The target was flagellar protein FliT from Chloroflexota.

Target sequence: MKSWVDLGRYNCDQLRSLVSDLLKRVEELEKDITLQRGTPAGIREAYSITKRMQSDWEQIDRMELTIQKQSEYIGMLAEHIQKLSIILEEHGLGDYAPKF

Starting minibinder: SERRRRRRERIRRRVRELQERTDRKVKALQERFERAQEEVERATDPEEKERALEEARAAQLAMPRVYRRFLRELLELLDEL

Folding the sequences together gives this model.
Amino acid sequence: MKSWVDLGRYNCDQLRSLVSDLLKRVEELEKDITLQRGTPAGIREAYSITKRMQSDWEQIDRMELTIQKQSEYIGMLAEHIQKLSIILEEHGLGDYAPKF
Amino acid sequence: SERRRRRRERIRRRVRELQERTDRKVKALQERFERAQEEVERATDPEEKERALEEARAAQLAMPRVYRRFLRELLELLDEL
């Protein structure tokens, strides 16, 4: 997401657009994470796998990989929010201190 | 103008309060996630480990919601400028 590198000179309309775009991306991430957990096919497969010794550990491995992948996405989101906080300070609207 | 400056100062204060609330919620979720990950490391059987991973996943699911609320409320404040 290199579009954030030179964001120090936004006017108010550009700032609103940036926040709106980021909000859309967060909403998409929330849906992706929620759907992965709640699908009927995923639930049935998970129960079937946990009844076998070898497949129980395979399910654990898949859950750990999913958590790691989502942690990477959440980390990138947090980084964008931190950069947004810097932009807010430059417009006199927020604290400069790092947050998340 | 004086009115515009007072309005901007009020909005700046509200943004700061929003940032502080969001920071507290994120820190609490990060601590919850880390505790669940420690439980994953300690678990010795698959069922115990799966429960800990589900707790870690629950903390992950909550994180984008906190950021979404922050961005939505921030956008509302920017519209008041």

All structures and binding outcomes here were computed by a model, not measured.

The first variant changed the binder's R to Q at position 8, Q to F at 60 and L to M at 71. R8 and Q60 had hydrogen-bonded to the target's backbone at H91 and I67, respectively, while L71 sat among its V19, L22, L23, V26 and I81. With these changes, the predicted complex appeared far less stable than with the starting design, which remained the parent. The model could not place the variant reliably, so lost hydrogen bonds and disturbed packing were only possible causes.

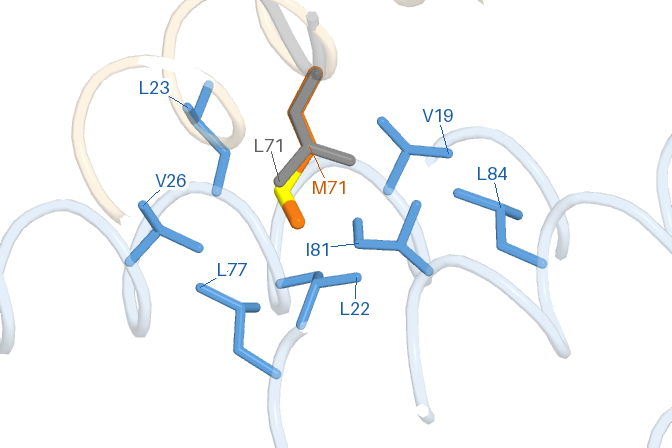
L to M at position 71, with the old side chain gray, the new one orange and target residues, including V19, L23 and I81, blue. Throughout, dashed lines are the polar contacts of just the one model drawn; the description keeps to bonds found in a majority of the models.

Next came I to K at position 11, R to M at 65 and R to F at 68. I11 had grazed the target's L93, and both arginines had formed salt bridges with its E30. If adopted, these changes were expected to hold the target far more weakly. Neutral side chains probably left that glutamate without a charged partner.

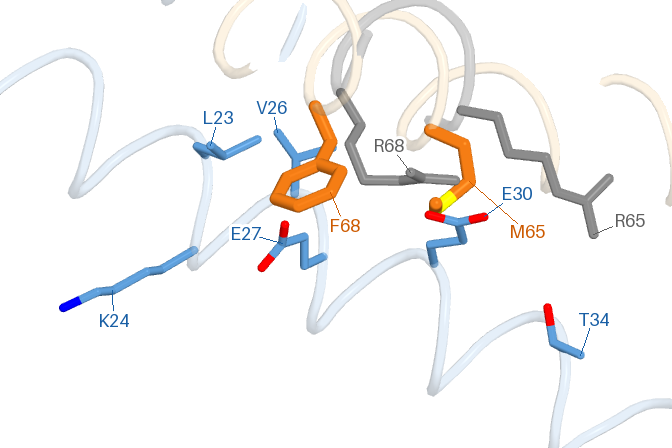
R to F at position 68 and R to M at 65, near target L23, E27 and E30.

Another variant paired P to L at position 46 with L to Y at 75. The proline had rested on the target's D56 and W57, the leucine on its R16 and V19. The prediction classed the pair as strongly affinity-reducing. No dependable structure emerged, though tyrosine may have been too bulky for the leucine's place.

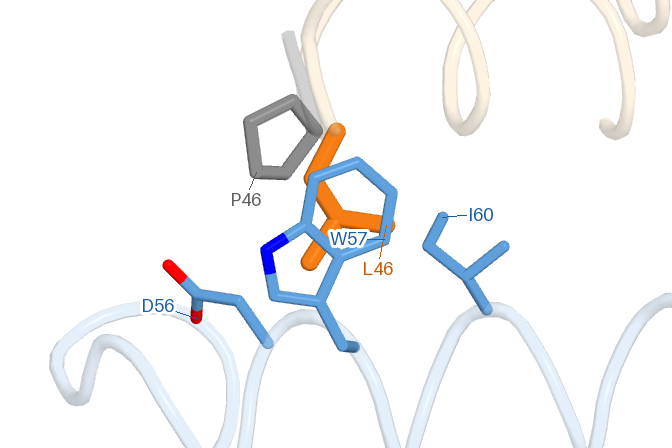
P to L at position 46, beside target D56, W57 and I60.

R to I at position 8 came with T to W at 22. R8 had touched the target's H91 and L93, and T22 its F100. Carrying both, the modelled complex looked much less stable than the parent's. Isoleucine has no side-chain hydrogen-bond donor and tryptophan needs far more room than threonine; either could have mattered.

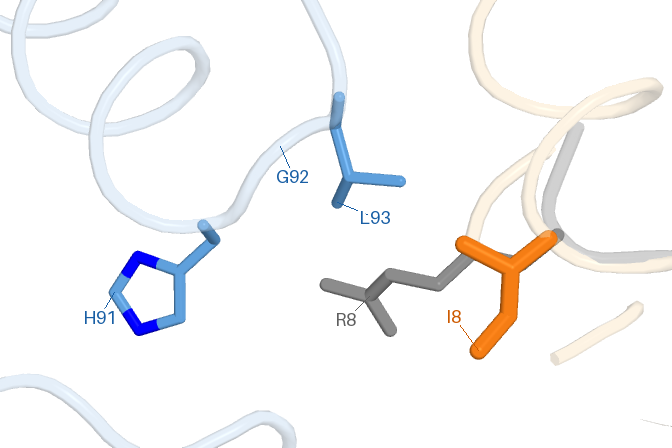
R to I at position 8, beside target H91, G92 and L93.

Three leucines were then replaced: L to N at position 53, L to I at 61 and L to Q at 78. On the target, the first had covered I60, M63, E64 and I67, the second I33, and the third L15, R16 and V19. Adopting the set was predicted to loosen the hold greatly. Polar amides were probably poor partners for these largely hydrophobic patches.

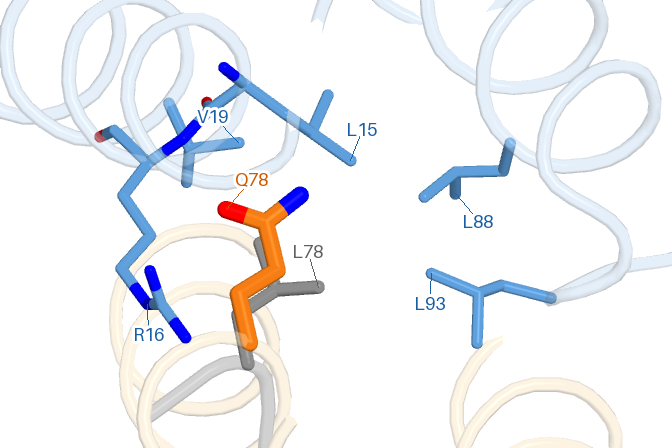
L to Q at position 78, near target L15, R16 and V19.

F to S at position 33 and L to P at 81 altered residues that had leaned on the target's I67 and L93, respectively. The computed effect was a large loss of affinity. Small, polar serine presumably could not cover the isoleucine as a ring had, although the proline's share was unknown.

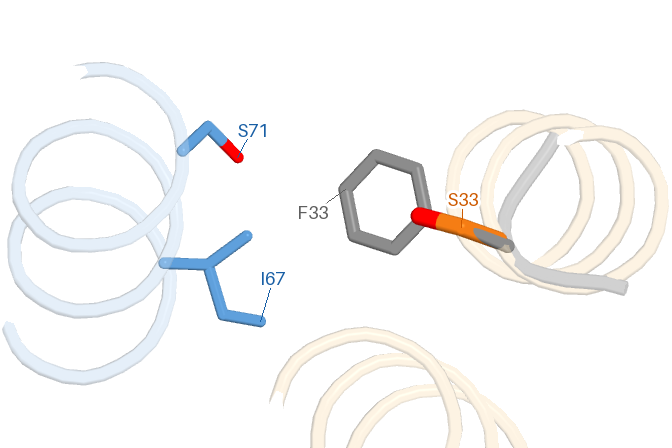
F to S at position 33, beside target I67 and S71.

The next changes were R to L at position 12 and E to D at 54. R12 had hydrogen-bonded to the backbone of target G92, and E54 had formed a salt bridge with target R37. The resulting complex appeared far less stable in the model. Leucine could not supply that hydrogen bond, and the shorter aspartate may have reached the target less well.

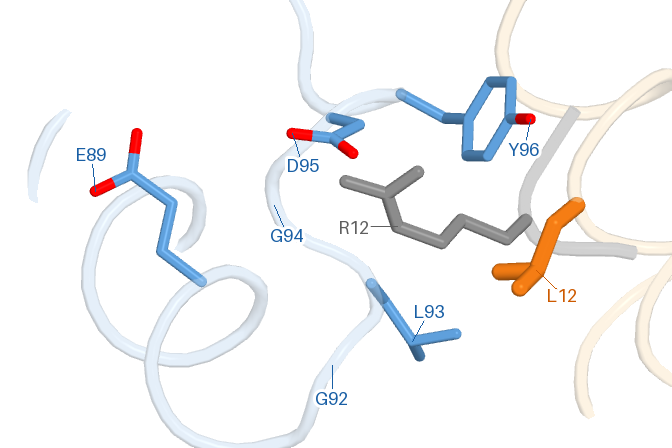
R to L at position 12, near target G92, L93 and D95.

One variant combined D to T at position 23, V to A at 40 and L to Y at 74. D23 had only brushed the target's K99 and F100, and V40 its E64, whereas L74 nestled against its V19, L84 and L88. With these adopted, the target was expected to be held much more weakly. A large, polar-tipped ring plausibly fitted badly between the target's helices.

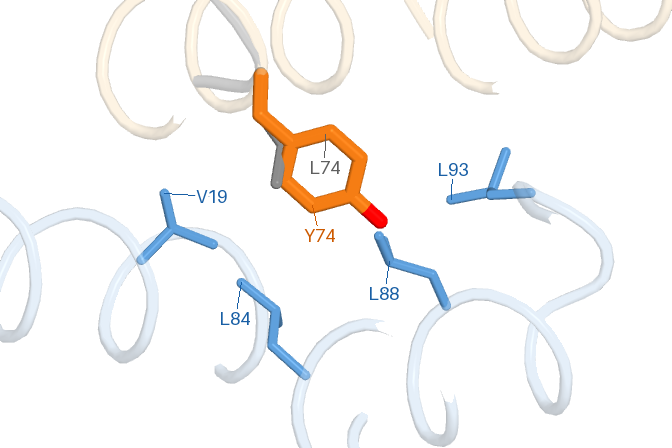
L to Y at position 74, among target V19, L84 and L88.

F to L at position 33, D to S at 45 and L to V at 53 followed. F33 and L53 had both contacted the target's I67, and D45 had skimmed its W57. The set was predicted to be sharply affinity-reducing. Shrinking two hydrophobic side chains around the same isoleucine may have left gaps.

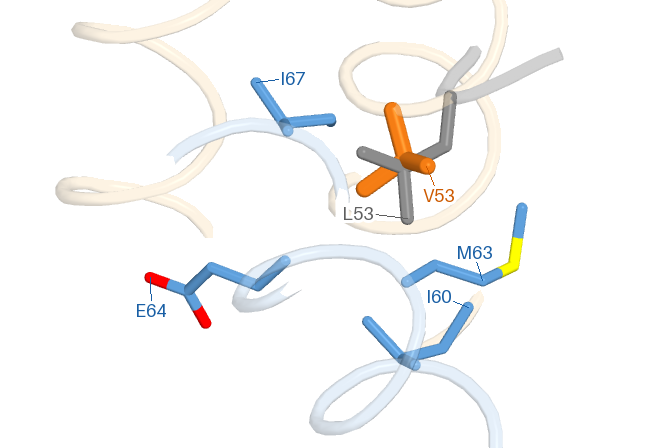
L to V at position 53, facing target I60, M63, E64 and I67.

R to M at position 12 was joined by L to A at 61 and F to Y at 70. The old residues had met the target at G92 and L93, at I33, and at I81, respectively. Carrying these, the predicted complex appeared less stable than the parent's. Losing the arginine's hydrogen bond or the leucine's bulk could have explained it, but no change was tested alone.

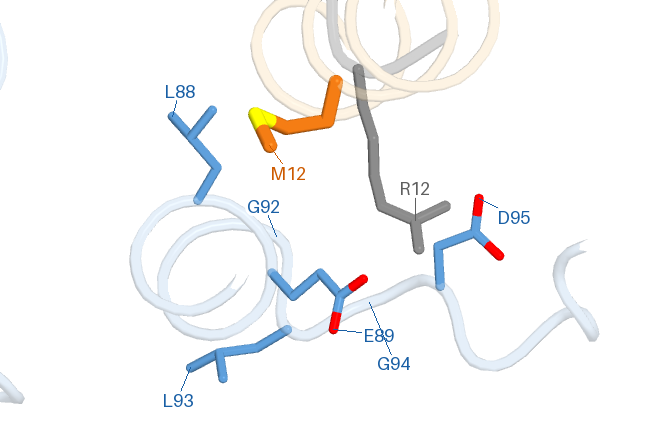
R to M at position 12, near target G92, L93 and G94.

Then came R to T at position 12, M to L at 63 and Y to F at 67. R12 had bonded to the target's G92, M63 had lain on its I74, and Y67 against its L77, A78, I81 and F100. Taking these on was predicted to weaken the hold severely. Like leucine and methionine before it, threonine probably could not reproduce the arginine's long reach to a backbone oxygen.

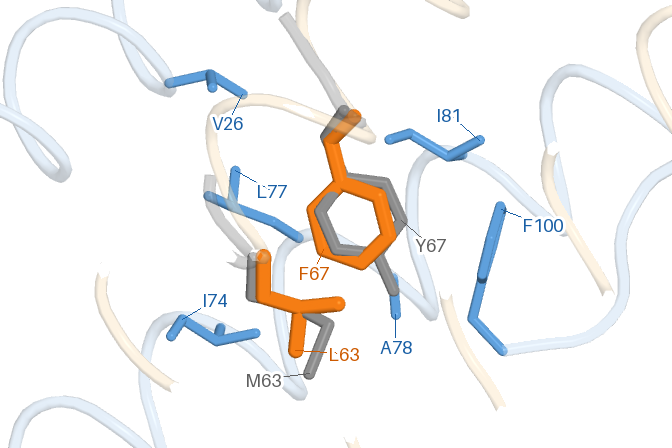
Y to F at position 67 and M to L at 63, near target I74, A78 and I81.

E to I at position 20 was paired with D to E at 23. E20 had sat close to the target's likewise negative D95, and D23 had lightly touched its K99 and F100. The prediction marked the pair as affinity-enhancing, and this variant became the parent. I20 made no steady contact, E23 settled against target Y96, and the binder's E54 lost its salt bridge to target R37. Relief of charge repulsion, the longer reach at 23, or both likely outweighed that loss.

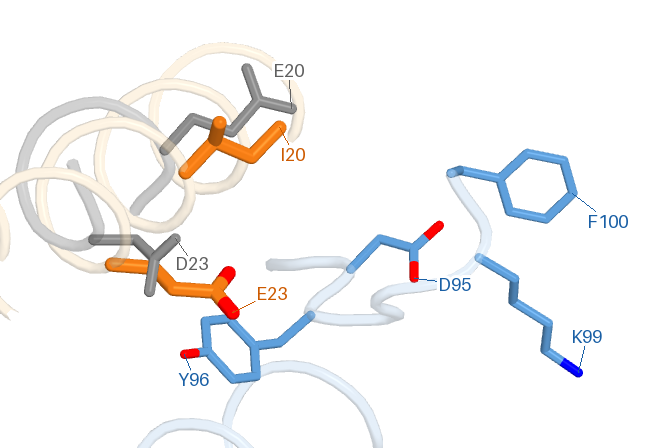
D to E at position 23 and E to I at 20, near target D95, Y96, K99 and F100.

The new parent received F to Q at position 33, P to G at 64 and L to S at 74. F33 had touched the target's I67, P64 its E30, and L74 its V19, L84 and L88. So altered, the modelled complex looked far less stable. Two hydrophobic contacts probably suffered from polar replacements, and glycine may have loosened the helix.

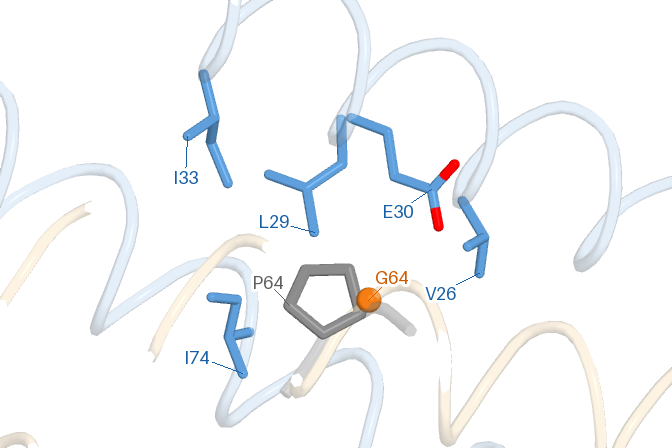
P to G at position 64, near target L29, E30 and I33.

V to I at position 15, P to R at 46 and F to Y at 70 were tried together. V15 had contacted the target's L93, P46 its D56 and W57, and F70 its I81. With these adopted, the target was expected to be held more tightly, and all three were carried forward.

R46 kept the proline's neighbours, reached target I60 and formed a salt bridge with target D56. Y70 added the target's F100, while I15 only grazed its L88 and L93. Elsewhere, binder R16 met target Y96, and binder K49 paired with target E64. Better charge matching and added aromatic packing were plausible reasons. Tyrosine at 70 had also appeared in a losing variant, a reminder that a combined result cannot be assigned to each change.

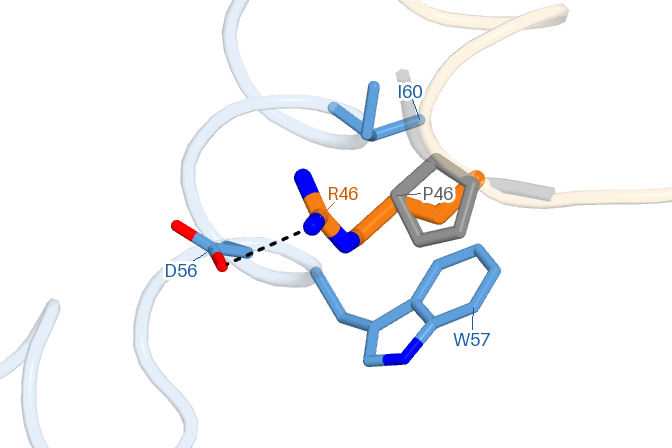
P to R at position 46, beside target D56, W57 and I60.

E to L at position 50 and Q to A at 60 came next. E50 had hydrogen-bonded to the target's Q59, and Q60 to its S71 and I67 backbone. The pair was computed to be strongly affinity-reducing. Neither new side chain could form hydrogen bonds, which probably left polar target groups unsatisfied.

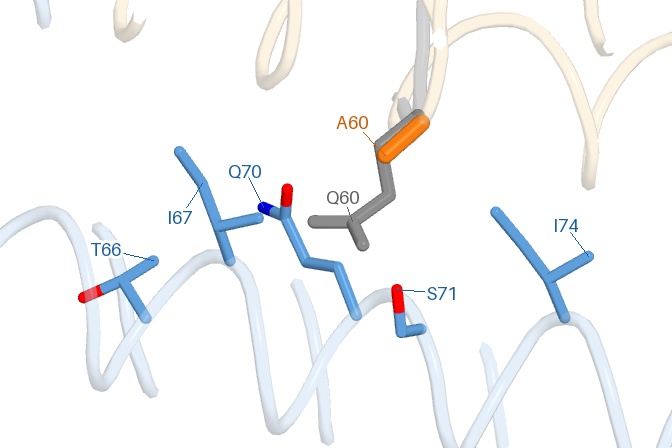
Q to A at position 60, near target I67, Q70, S71 and I74.

R to V at position 65 accompanied L to D at 78. R65 had paired with the target's E30, and L78 had lain against its L15, R16 and V19. Carrying both, the predicted complex appeared much less stable than the parent's. The likely costs were a missing salt bridge and a charge pressed against hydrophobic side chains.

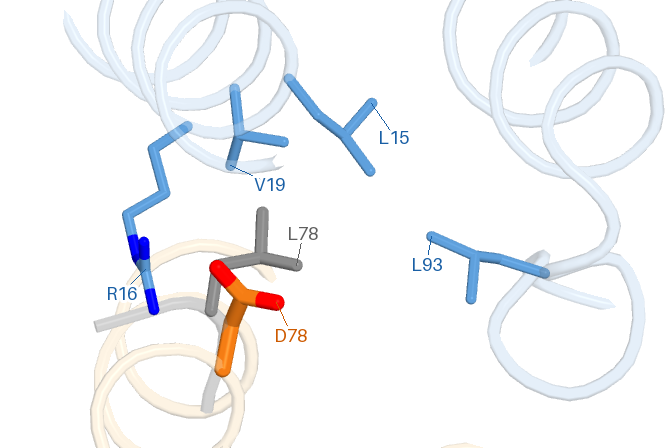
L to D at position 78, near target L15, R16 and V19.

Another variant made R to K at position 8, I to F at 15 and Y to H at 70. R8 had bonded to the target's H91 backbone, I15 had brushed its L88 and L93, and Y70 had spanned its I81 and F100. Were these adopted, a far weaker hold was predicted. With no trustworthy structure, the cause stayed unclear, though histidine offers less hydrophobic surface than tyrosine or phenylalanine.

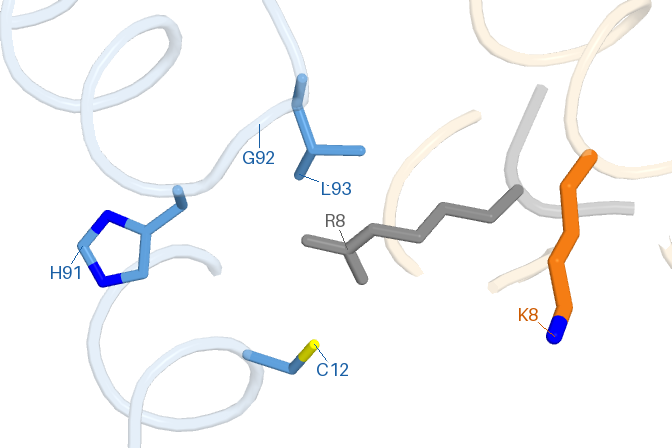
R to K at position 8, beside target H91, G92 and L93.

Q to N at position 60 was combined with P to A at 64 and Y to L at 67. Q60 had hydrogen-bonded to the target's I67 and S71, P64 had touched its L29, E30 and I33, and Y67 its V26, L77, A78, I81 and F100. The set was predicted to be affinity-enhancing and was kept.

N60 retained the backbone bond to target I67 and gained a hydrogen bond to target Q70. A64 rested on the target's L29 and E30, and L67 on its A78 and I81. Other contacts shifted both ways: binder F33 gained target S71, for example, while binder L74 lost target L84. The contacts alone did not explain the gain; replacing a mid-helix proline with alanine, which favors helices as glycine does not, may have helped.

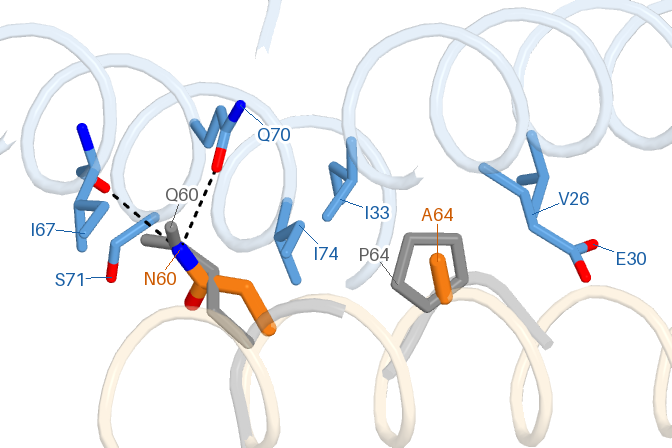
Q to N at position 60 and P to A at 64, near target E30, I67, Q70 and S71.

That variant was the best overall, with predicted binding far better than the starting design's.

Final sequence: SERRRRRRERIRRRIRELQIRTERKVKALQERFERAQEEVERATDREEKERALEEARAANLAMARVLRRYLRELLELLDEL

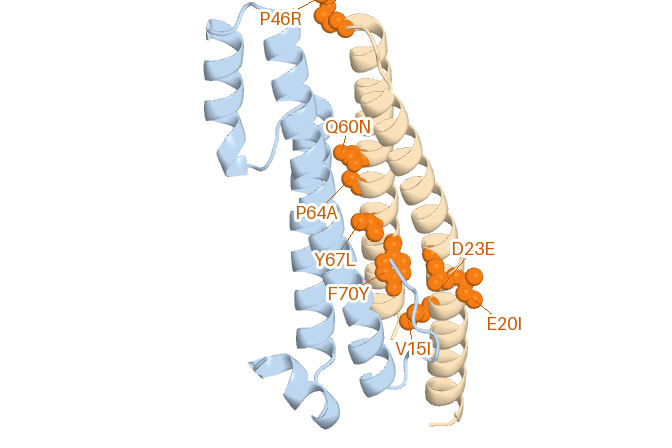
The whole final complex, with the target pale blue, the binder pale orange and side chains that differ from the start as orange spheres.

Taken together, the predictions favored a binder with hydrophobic side chains along the target's helices: F33 and L53 around target I67, and leucines at 67, 71, 74, 75 and 78 across the surface that includes target V19 and I81. Around these they favored complementary charges, with binder R46, K49 and D79 facing target D56, E64 and R16, respectively, and binder R65 and R68 facing target E30. Arginines at 8 and 12 and an amide at 60 supplied hydrogen bonds to the target's backbone. The best design also had an uncharged residue at 20, glutamate at 23 against target Y96, alanine at 64 and tyrosine at 70.

Because changes always came in groups, each position's role remained an inference. The predictions disfavored variants that put polar or shorter side chains at binder positions 33 and 53, polar ones at 74 or 78, or tyrosine at 74 or 75, and those that removed the backbone hydrogen bonds or the positive charges facing target E30.